Side-chain substitutions in a minibinder against a Clostridium EIIA protein

A histidine at the edge of a nonpolar patch marked the binding site on the target, the ascorbate-specific PTS system EIIA component from Clostridium. All structures were computed, and every statement about binding is a prediction from a modelled interface rather than a measurement.

Target sequence: MQPVLDIKLFKKEIFMLRDLLNEQVVAINQKAKNWEEAIRIAGSILVNTGKCKESYIEAMIDVVKTYGPYIVIEDGIAMPHAKSSLDVNEDGLAIVTLKKPVDFHNRDFENVSVLFAICATNPDAHLNFLQELSGIFETENLVEQMCSCKEKKEIIKIIEENIAKSKGESECVL

Starting binder sequence: MSSRLEIMFRLLPLFIITNGPNEETFKPAYKFIERLAKEYPEHSDEIEKMAKRVEDLLEAPESRQ

Structure prediction before any mutation:
Amino acid sequence: MQPVLDIKLFKKEIFMLRDLLNEQVVAINQKAKNWEEAIRIAGSILVNTGKCKESYIEAMIDVVKTYGPYIVIEDGIAMPHAKSSLDVNEDGLAIVTLKKPVDFHNRDFENVSVLFAICATNPDAHLNFLQELSGIFETENLVEQMCSCKEKKEIIKIIEENIAKSKGESECVL
Amino acid sequence: MSSRLEIMFRLLPLFIITNGPNEETFKPAYKFIERLAKEYPEHSDEIEKMAKRVEDLLEAPESRQ
């Protein structure tokens, strides 16, 4: 029973998003006709950056077909994901902004303009993603800010700034 | 604070549904609920309801042999 080990592991999990952010994981002003196409755009980024296999894209779509659009977690935001560890090579993130909102048929939230697709190598990594992203999703007017960006660097700046705020407020409690 | 907690209330069932009701999912989910209870003691009723939902999802019929 080593408290130091727990702190070290916890510290690593807090930095997941920062380590994954770069221009290669961002696509702005993308066109999608429907929710399935939007997920394929985001999933293709995960595949092209080596984080998962193409079969993971189908798994993300199957989650929505099977369980409904619960991946729409806030007004304008969807977080596509599928089971950890199956077709996942590395923990991965893809960020997509859509040129026009896409209907995901979620009754609580009208449309999606931003996708944060994730893949995780294990369930602990998956939950760590959720914890870090929950802090980002608290950002006031996040969708409006991200959809106004014309360059990938602007998206990265917005996310990095909100990681810093979230870590400052919640690091001590966790 | 309630905004972050509300987001987590949507995300945790999603995690369980996506990864399946098994021991690999159960341990991290319970650890997370314990951390929420320590971080948000004023929301204990809501967190307890979420813990119950997690237990129900993890105690699906196949685990009741």
């Amino acid at each position: 029973m080593q408290p130091v080990l727990d702190i070290k592991l916890f510290k690593k999990e807090i930095f997941m998003l920062r380590d994954l952010l770069n221009e290669q994981v961002v696509a702005i002003n993308q066109k999608a006709k429907n929710w399935e196409e939007a997920i394929r755009i985001a999933g293709s980024i995960l595949v092209n950056t080596g984080k998962c296999k193409e079969s993971y894209i189908e798994a993300m779509i199957d989650v929505v077909k099977t369980y409904g659009p619960y991946i729409v977690i806030e007004d304008g935001i969807a977080m596509p994901h599928a089971k950890s560890s199956l077709d996942v090579n590395e923990d991965g993130l893809a960020i997509v902004t859509l040129k026009k909102p896409v209907d995901f048929h979620n009754r609580d939230f009208e449309n999606v303009s931003v996708l944060f697709a994730i893949c995780a190598t294990n369930p602990d990594a998956h939950l760590n993603f959720l914890q870090e992203l929950s802090g980002i999703f608290e950002t006031e007017n996040l969708v409006e800010q991200m959809c106004s960006c014309k360059e990938k660097k602007e998206i990265i700046k917005i996310i990095e700034e909100n990681i810093a705020k979230s870590k400052g407020e919640s690091e001590c409690v966790l | 604070m309630s905004s972050r907690l509300e987001i987590m209330f949507r995300l945790l069932p999603l995690f369980i549904i996506t990864n399946g009701p098994n021991e690999e999912t159960f341990k991290p989910a319970y650890k997370f609920i314990e951390r929420l209870a320590k971080e948000y003691p004023e929301h204990s009723d809501e967190i307890e309801k979420m813990a119950k939902r997690v237990e129900d999802l993890l105690e699906a019929p196949e685990s009741r042999q």

That histidine, target His126, hydrogen-bonded to binder Asn19. The binder's first helix also laid Ile7, Met8, Leu11 and Phe15 across target Ile73, Met79, Leu130 and Ser134, while its second helix reached Asp124 and Gln131. Below, residues numbered above 65 are the target's, and the rest are the binder's unless stated otherwise. Each variant was made from and compared with the best design so far, and only improvements were carried forward.

Variant 1, Glu39 to Trp, left predicted affinity about the same. Glu39 had only grazed target Ser170, whereas the indole rested on Gln131, which also gained a hydrogen bond from Arg35. These additions on the second helix brought no evident benefit.

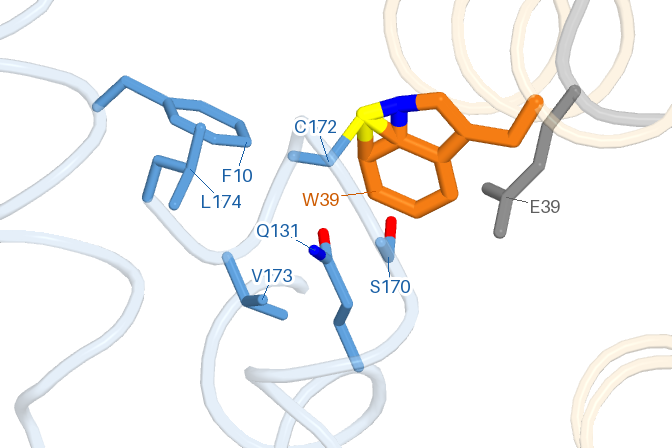
Glu39 to Trp near target Gln131 and Ser170, with the old side chain gray, the new one orange and target residues blue. Each close-up shows one of several predicted models, with close polar atoms joined by dashes; a bond that most other predictions lack is treated as absent in the text.

Variant 2 combined Pro28 to Asn with Arg35 to Trp, and predicted affinity was essentially unchanged. Asn28 kept the contact with target Asp124 and added Leu127, while Trp35 lay against Gln131. Again, an aromatic ring beside that polar residue appeared to offer little.

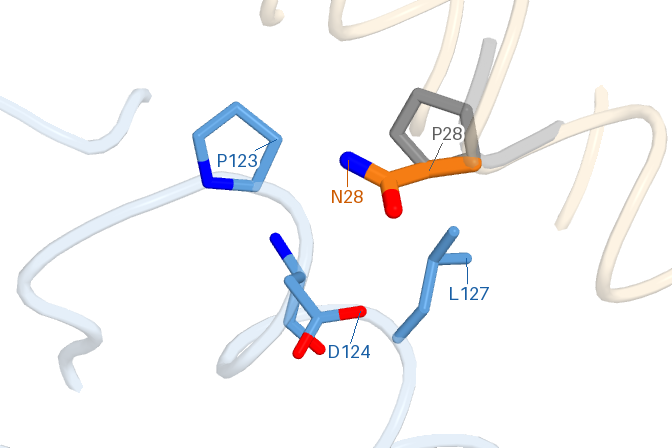
Pro28 to Asn, with target Pro123, Asp124 and Leu127.

Ile17 to Val, in variant 3, gave similar predicted affinity. Both side chains touched target Tyr67, suggesting that isoleucine's extra carbon was dispensable. Neighbouring Thr18 lost its hydrogen bond to His81 without apparent cost.

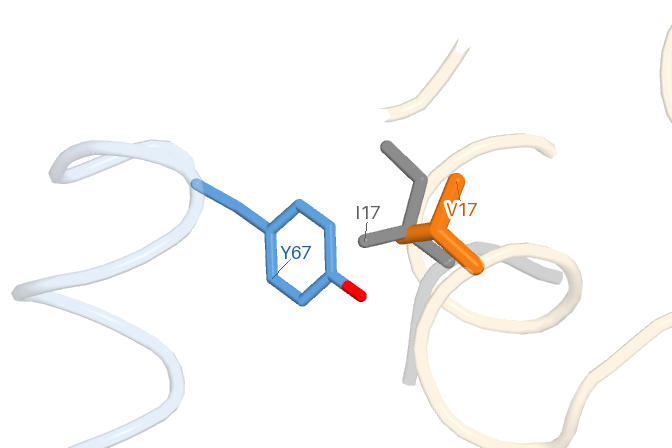
Ile17 to Val beside target Tyr67.

Variant 4 changed Asn19 to Glu, had higher predicted affinity and became the best design so far. Glutamate preserved the hydrogen bonds to target Ser84 and His126 and added packing against both, as well as Lys83 and Pro123. A carboxylate plausibly suited this cluster of hydrogen-bond donors beside a lysine.

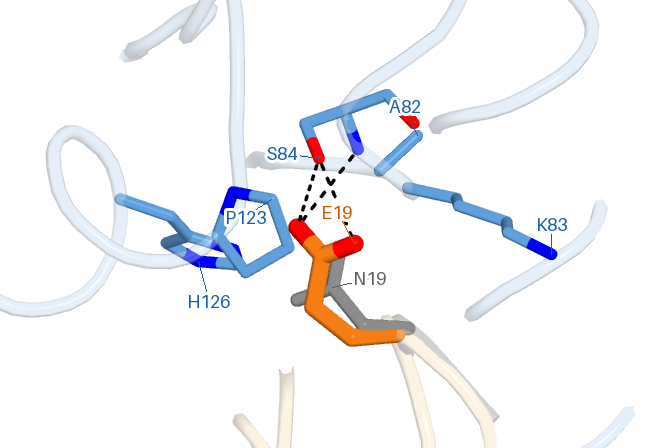
Asn19 to Glu among target Lys83, Ser84, Pro123 and His126.

With Leu12 to Ile, Leu14 to Met and Glu24 to Leu, variant 5 had lower predicted affinity. Position 12 lost its faint contact with target Leu127, and Met14 held Tyr70 and His81 but gave up Ile71. Position 24 stayed peripheral. Poorer packing along the first helix may explain the decline, although no substitution was isolated.

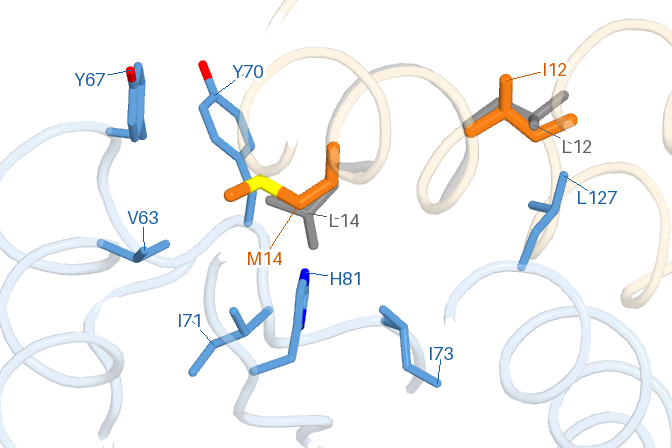
Leu14 to Met and Leu12 to Ile, with target Tyr70, Ile71, His81 and Leu127.

Variant 6, Leu11 to Ile, made no appreciable difference to predicted affinity. The isomer stayed on target Met79 and Leu130 and exchanged Ile73 for Ser134, while Arg4 lost hydrogen bonds to Gln131 and Ser134. The patch seemed to accept either aliphatic shape.

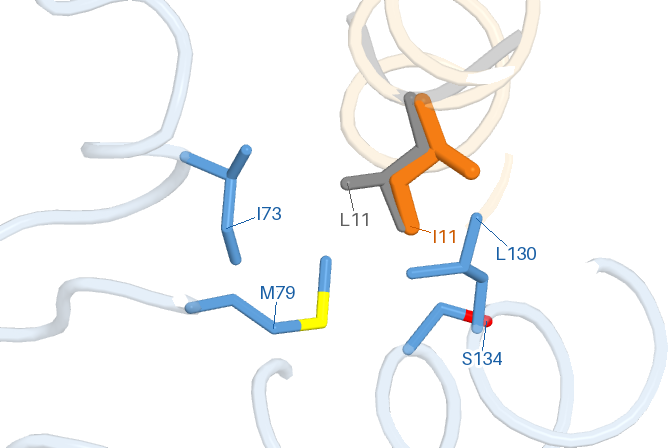
Leu11 to Ile among target Ile73, Met79, Leu130 and Ser134.

Variant 7 introduced Arg4 to His, Met8 to Tyr and Ile17 to Phe, and predicted affinity was lower. His4 bonded to target Glu138 but lacked arginine's hydrogen bonds to Gln131 and Ser134. Tyr8 lost contact with Gln131, and Phe17 only brushed Tyr67. Any of these rings may have fitted less well than the side chain it replaced.

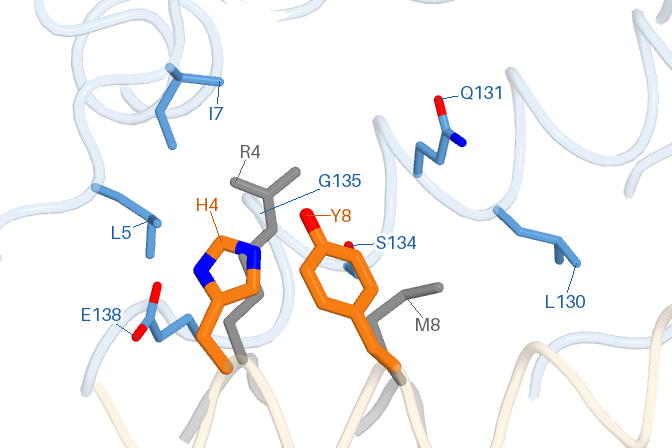
Arg4 to His and Met8 to Tyr, with target Gln131, Ser134 and Glu138.

Met1 to His and Ile17 to Met gave variant 8 higher predicted affinity, and both were kept. His1 lay on target Glu140 as methionine had. Met17 maintained the packing on Tyr67 and added a hydrogen bond through its own backbone, a possible contribution that could not be separated from that of His1.

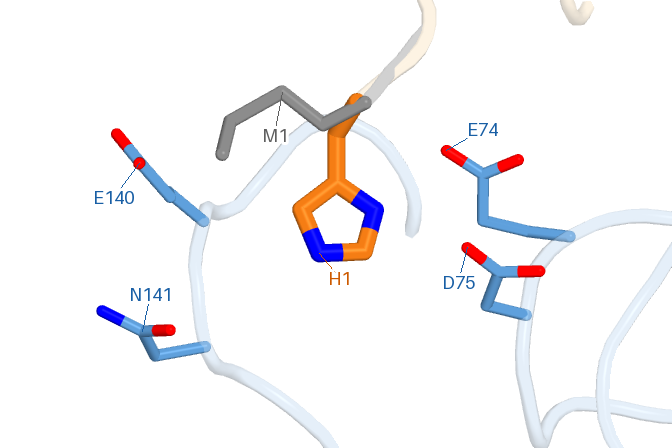
Met1 to His near target Glu74 and Glu140.

In variant 9, Glu19 to Ser and Glu24 to Met made predicted affinity far lower. Ser19 lost the hydrogen bonds to target Ser84 and His126, and Thr18 let go of Ala82 and its bond to His81. Position 24 still scarcely reached Pro123, so the short, uncharged serine was the likelier cause.

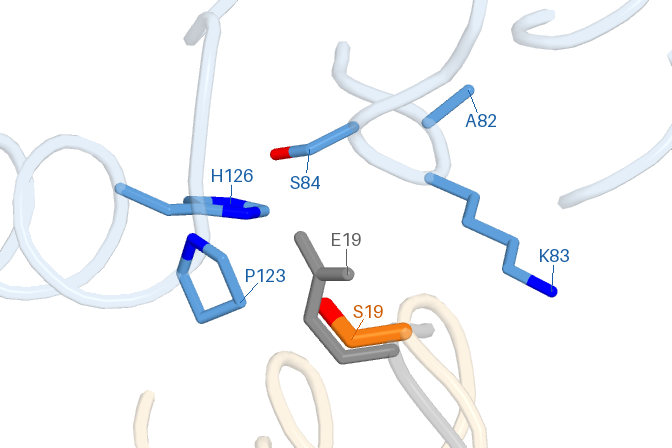
Glu19 to Ser, with target Lys83, Ser84 and His126.

Variant 10 carried His1 to Gln, Leu14 to Phe and Glu19 to Asp; predicted affinity was higher, and all three were retained. Gln1 traded packing on target Glu140 for hydrogen bonds to the backbone of Phe137, Glu138 and Thr139. Phe14 left Ile71 and His81 to lie against Tyr67 and Tyr70, plausible partners for an aromatic ring. Asp19 kept the bonds to Ser84 and His126 with a shorter side chain.

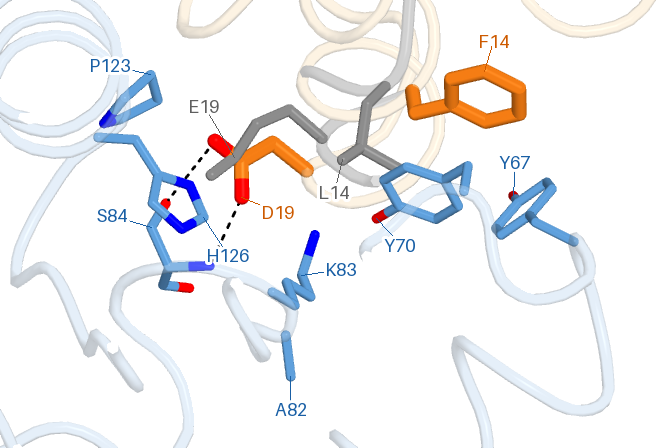
Glu19 to Asp and Leu14 to Phe, with target Tyr67, Tyr70, Ser84 and His126.

Met8 to Phe alone, in variant 11, gave far lower predicted affinity. The ring touched target Leu130 and Gln131, just as methionine had. Elsewhere, Gln1 lost its bond to Phe137 and Arg10 gained a salt bridge with Glu74. The contacts did not explain so large a drop.

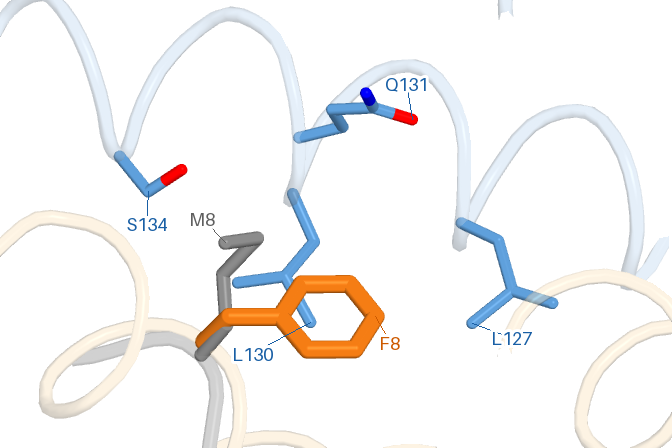
Met8 to Phe beside target Leu130 and Gln131.

Variant 12 paired Met8 to Phe with Asp19 to Glu, and predicted affinity was again far lower. Glu19 retained the bonds to target Ser84 and His126, but the binder shifted: position 8 lost Leu130, Ile7 lost Ile73 and Leu11 lost Tyr70. The helix's nonpolar face may have been less well seated.

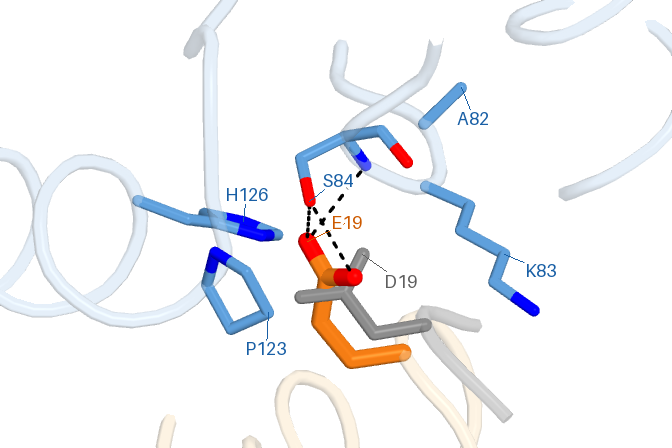
Asp19 to Glu, with target Lys83, Ser84 and His126.

For variant 13, with Asp19 to Glu and Pro28 to Leu, predicted affinity was lower. Leu28 reproduced proline's contacts with target Pro123 and Asp124. Glu19 added packing but lacked the bond from aspartate's backbone to Lys83, and Ile7 and Leu11 again lost Ile73 and Tyr70, perhaps because the longer acid nudged the helix.

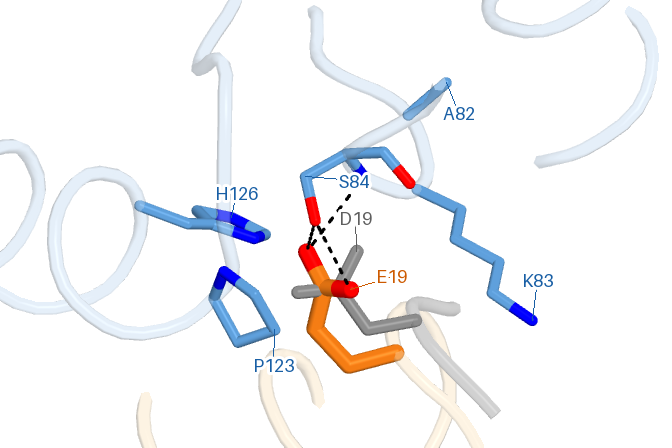
Asp19 to Glu near target Lys83, Ser84 and Pro123.

Variant 14 joined Met8 to Phe with Pro28 to Leu, had higher predicted affinity and became the best design so far. Both positions kept their target partners, while Ile7 gained packing on Phe137, Arg10 on Phe109 and Asp19 on Pro123. Since Phe8 alone had been strongly unfavourable, its effect apparently depended on Leu28, for reasons the contacts left unclear.

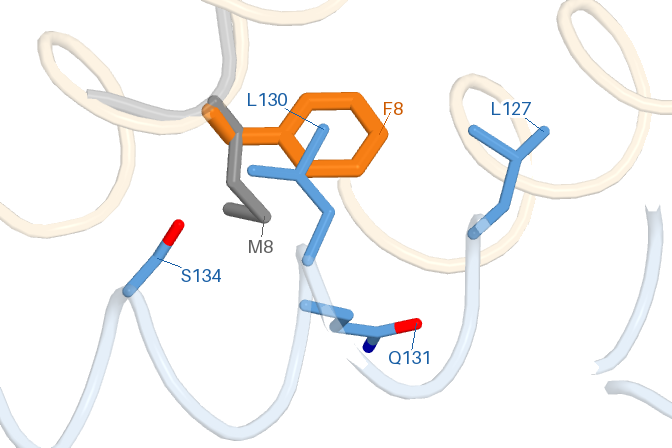
Met8 to Phe among target Leu127, Leu130, Gln131 and Ser134.

Variant 15 contained only Asp19 to Glu and had lower predicted affinity. The bonds to target Ser84 and His126 persisted, but the bond from the binder backbone to Lys83 disappeared, and Phe15 exchanged Met79 and His81 for Pro123. This isolated a preference for aspartate, possibly because the extra methylene disturbed neighbouring packing.

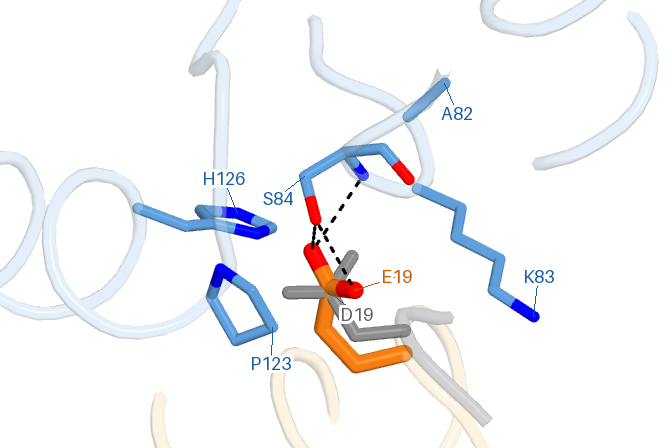
Asp19 to Glu beside target Ser84, Pro123 and His126.

Arg4 to Glu and Thr18 to Ile, in variant 16, produced higher predicted affinity and were carried forward. Threonine had touched target Ala82 and Lys83; isoleucine also reached target Val63, Tyr67 and Tyr70. Glu4 surrendered salt bridges with Glu138 and Glu169 and placed a like charge near Glu138. The added nonpolar packing may have outweighed that repulsion, but neither substitution was tested alone.

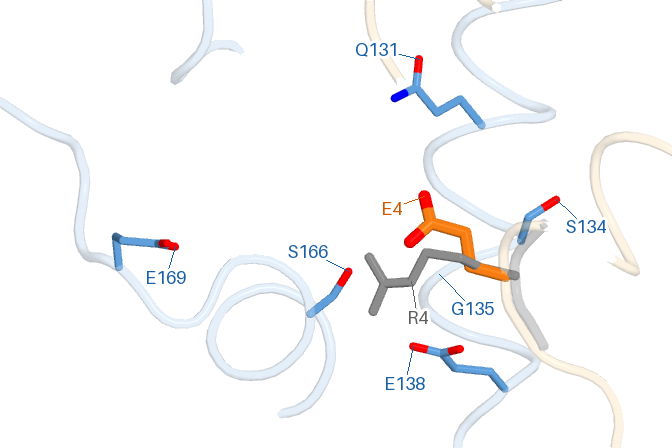
Arg4 to Glu, with target Ser134, Glu138 and Glu169.

Variant 17 changed Arg10 to Leu and Leu11 to Phe, leaving predicted affinity far lower. Leu10 touched target Ile73 but could replace neither arginine's hydrogen bond to that backbone nor its salt bridge with Glu74. Ser2 also lost its bonds to Glu74, and Phe11 exchanged Tyr70 for Met79. Lost polar anchoring, added bulk or both could have been responsible.

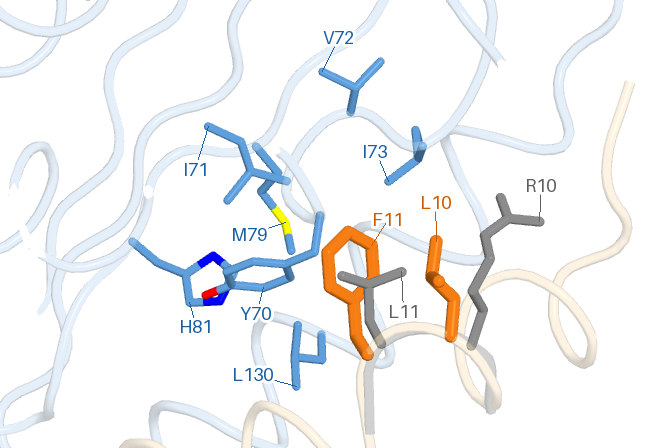
Leu11 to Phe and Arg10 to Leu, with target Tyr70, Ile73, Met79 and Leu130.

With Glu4 to Arg and Asp19 to Glu, variant 18 showed lower predicted affinity. Arg4 recovered its salt bridge with target Glu138 and hydrogen bond to Ser166, yet Phe15 left Met79 and His81. The resemblance to variant 15 suggested that restoring the charge pair did not offset the longer acid.

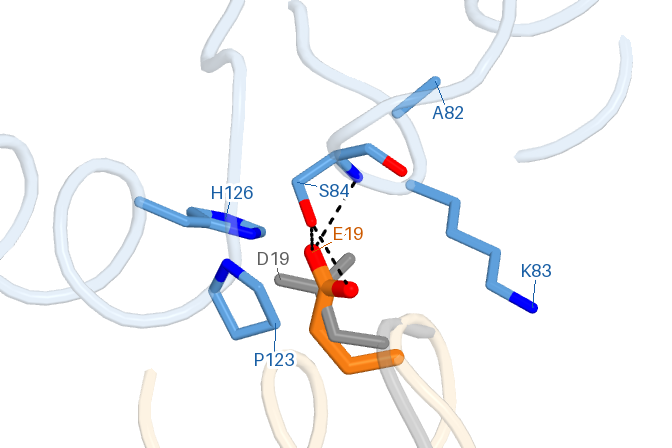
Asp19 to Glu near target Ala82, Ser84 and His126.

Ser2 to Arg and Asp19 to Glu gave variant 19 far lower predicted affinity. Arg2 formed a salt bridge with target Glu74 in place of serine's backbone and side-chain hydrogen bonds. Glu19 kept its usual partners, but Ile7 lost Ile73, Leu12 lost Leu130 and Phe15 lost Met79. The drop exceeded that seen earlier for Glu19 alone, hinting that serine suited position 2 better.

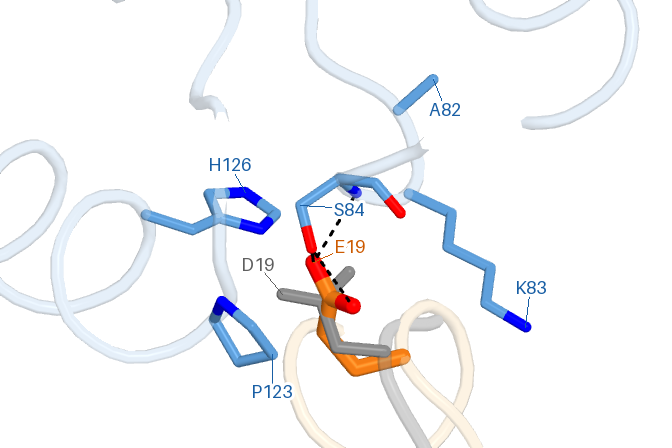
Asp19 to Glu among target Lys83, Ser84, Pro123 and His126.

Variant 16 was the best design overall, with a confidently modelled interface and far higher predicted affinity than the start. It had acquired Gln1, Glu4, Phe8, Phe14, Met17, Ile18, Asp19 and Leu28.

Final binder sequence: QSSELEIFFRLLPFFIMIDGPNEETFKLAYKFIERLAKEYPEHSDEIEKMAKRVEDLLEAPESRQ

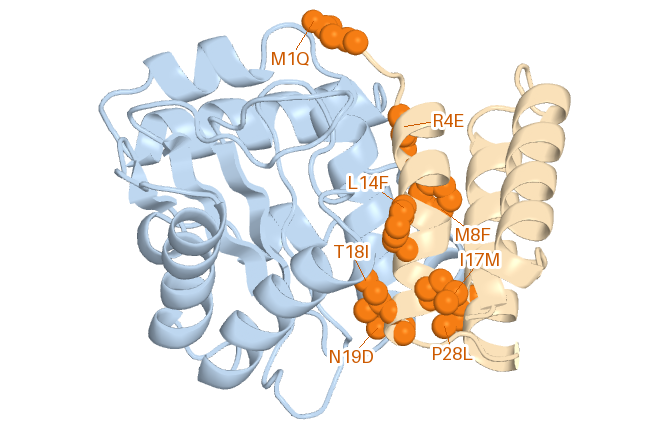
The final complex, with the target pale blue, the binder pale orange and side chains that differ from the start as orange spheres.

The predictions favoured a nonpolar helix face with polar anchors at both ends. At one end, binder position 19 did best as aspartate, bonded to target Ser84 and His126. At the other, Ser2 and Arg10 held target Glu74. Between them, the favoured design placed aliphatic Ile7 and Leu11 on Ile73, aromatic Phe15 on Met79, His81 and Leu130, and Phe14 and Ile18 against Tyr67 and Tyr70, although the last two binder residues arrived alongside other substitutions. Phe8 was favoured only together with Leu28.

The predictions argued against lengthening Asp19 to glutamate and, on the evidence of combined substitutions, against serine at 19, arginine at 2, or leucine at 10 with phenylalanine at 11. Tryptophans on the second helix brought no predicted gain, and added salt bridges did not reliably raise predicted affinity.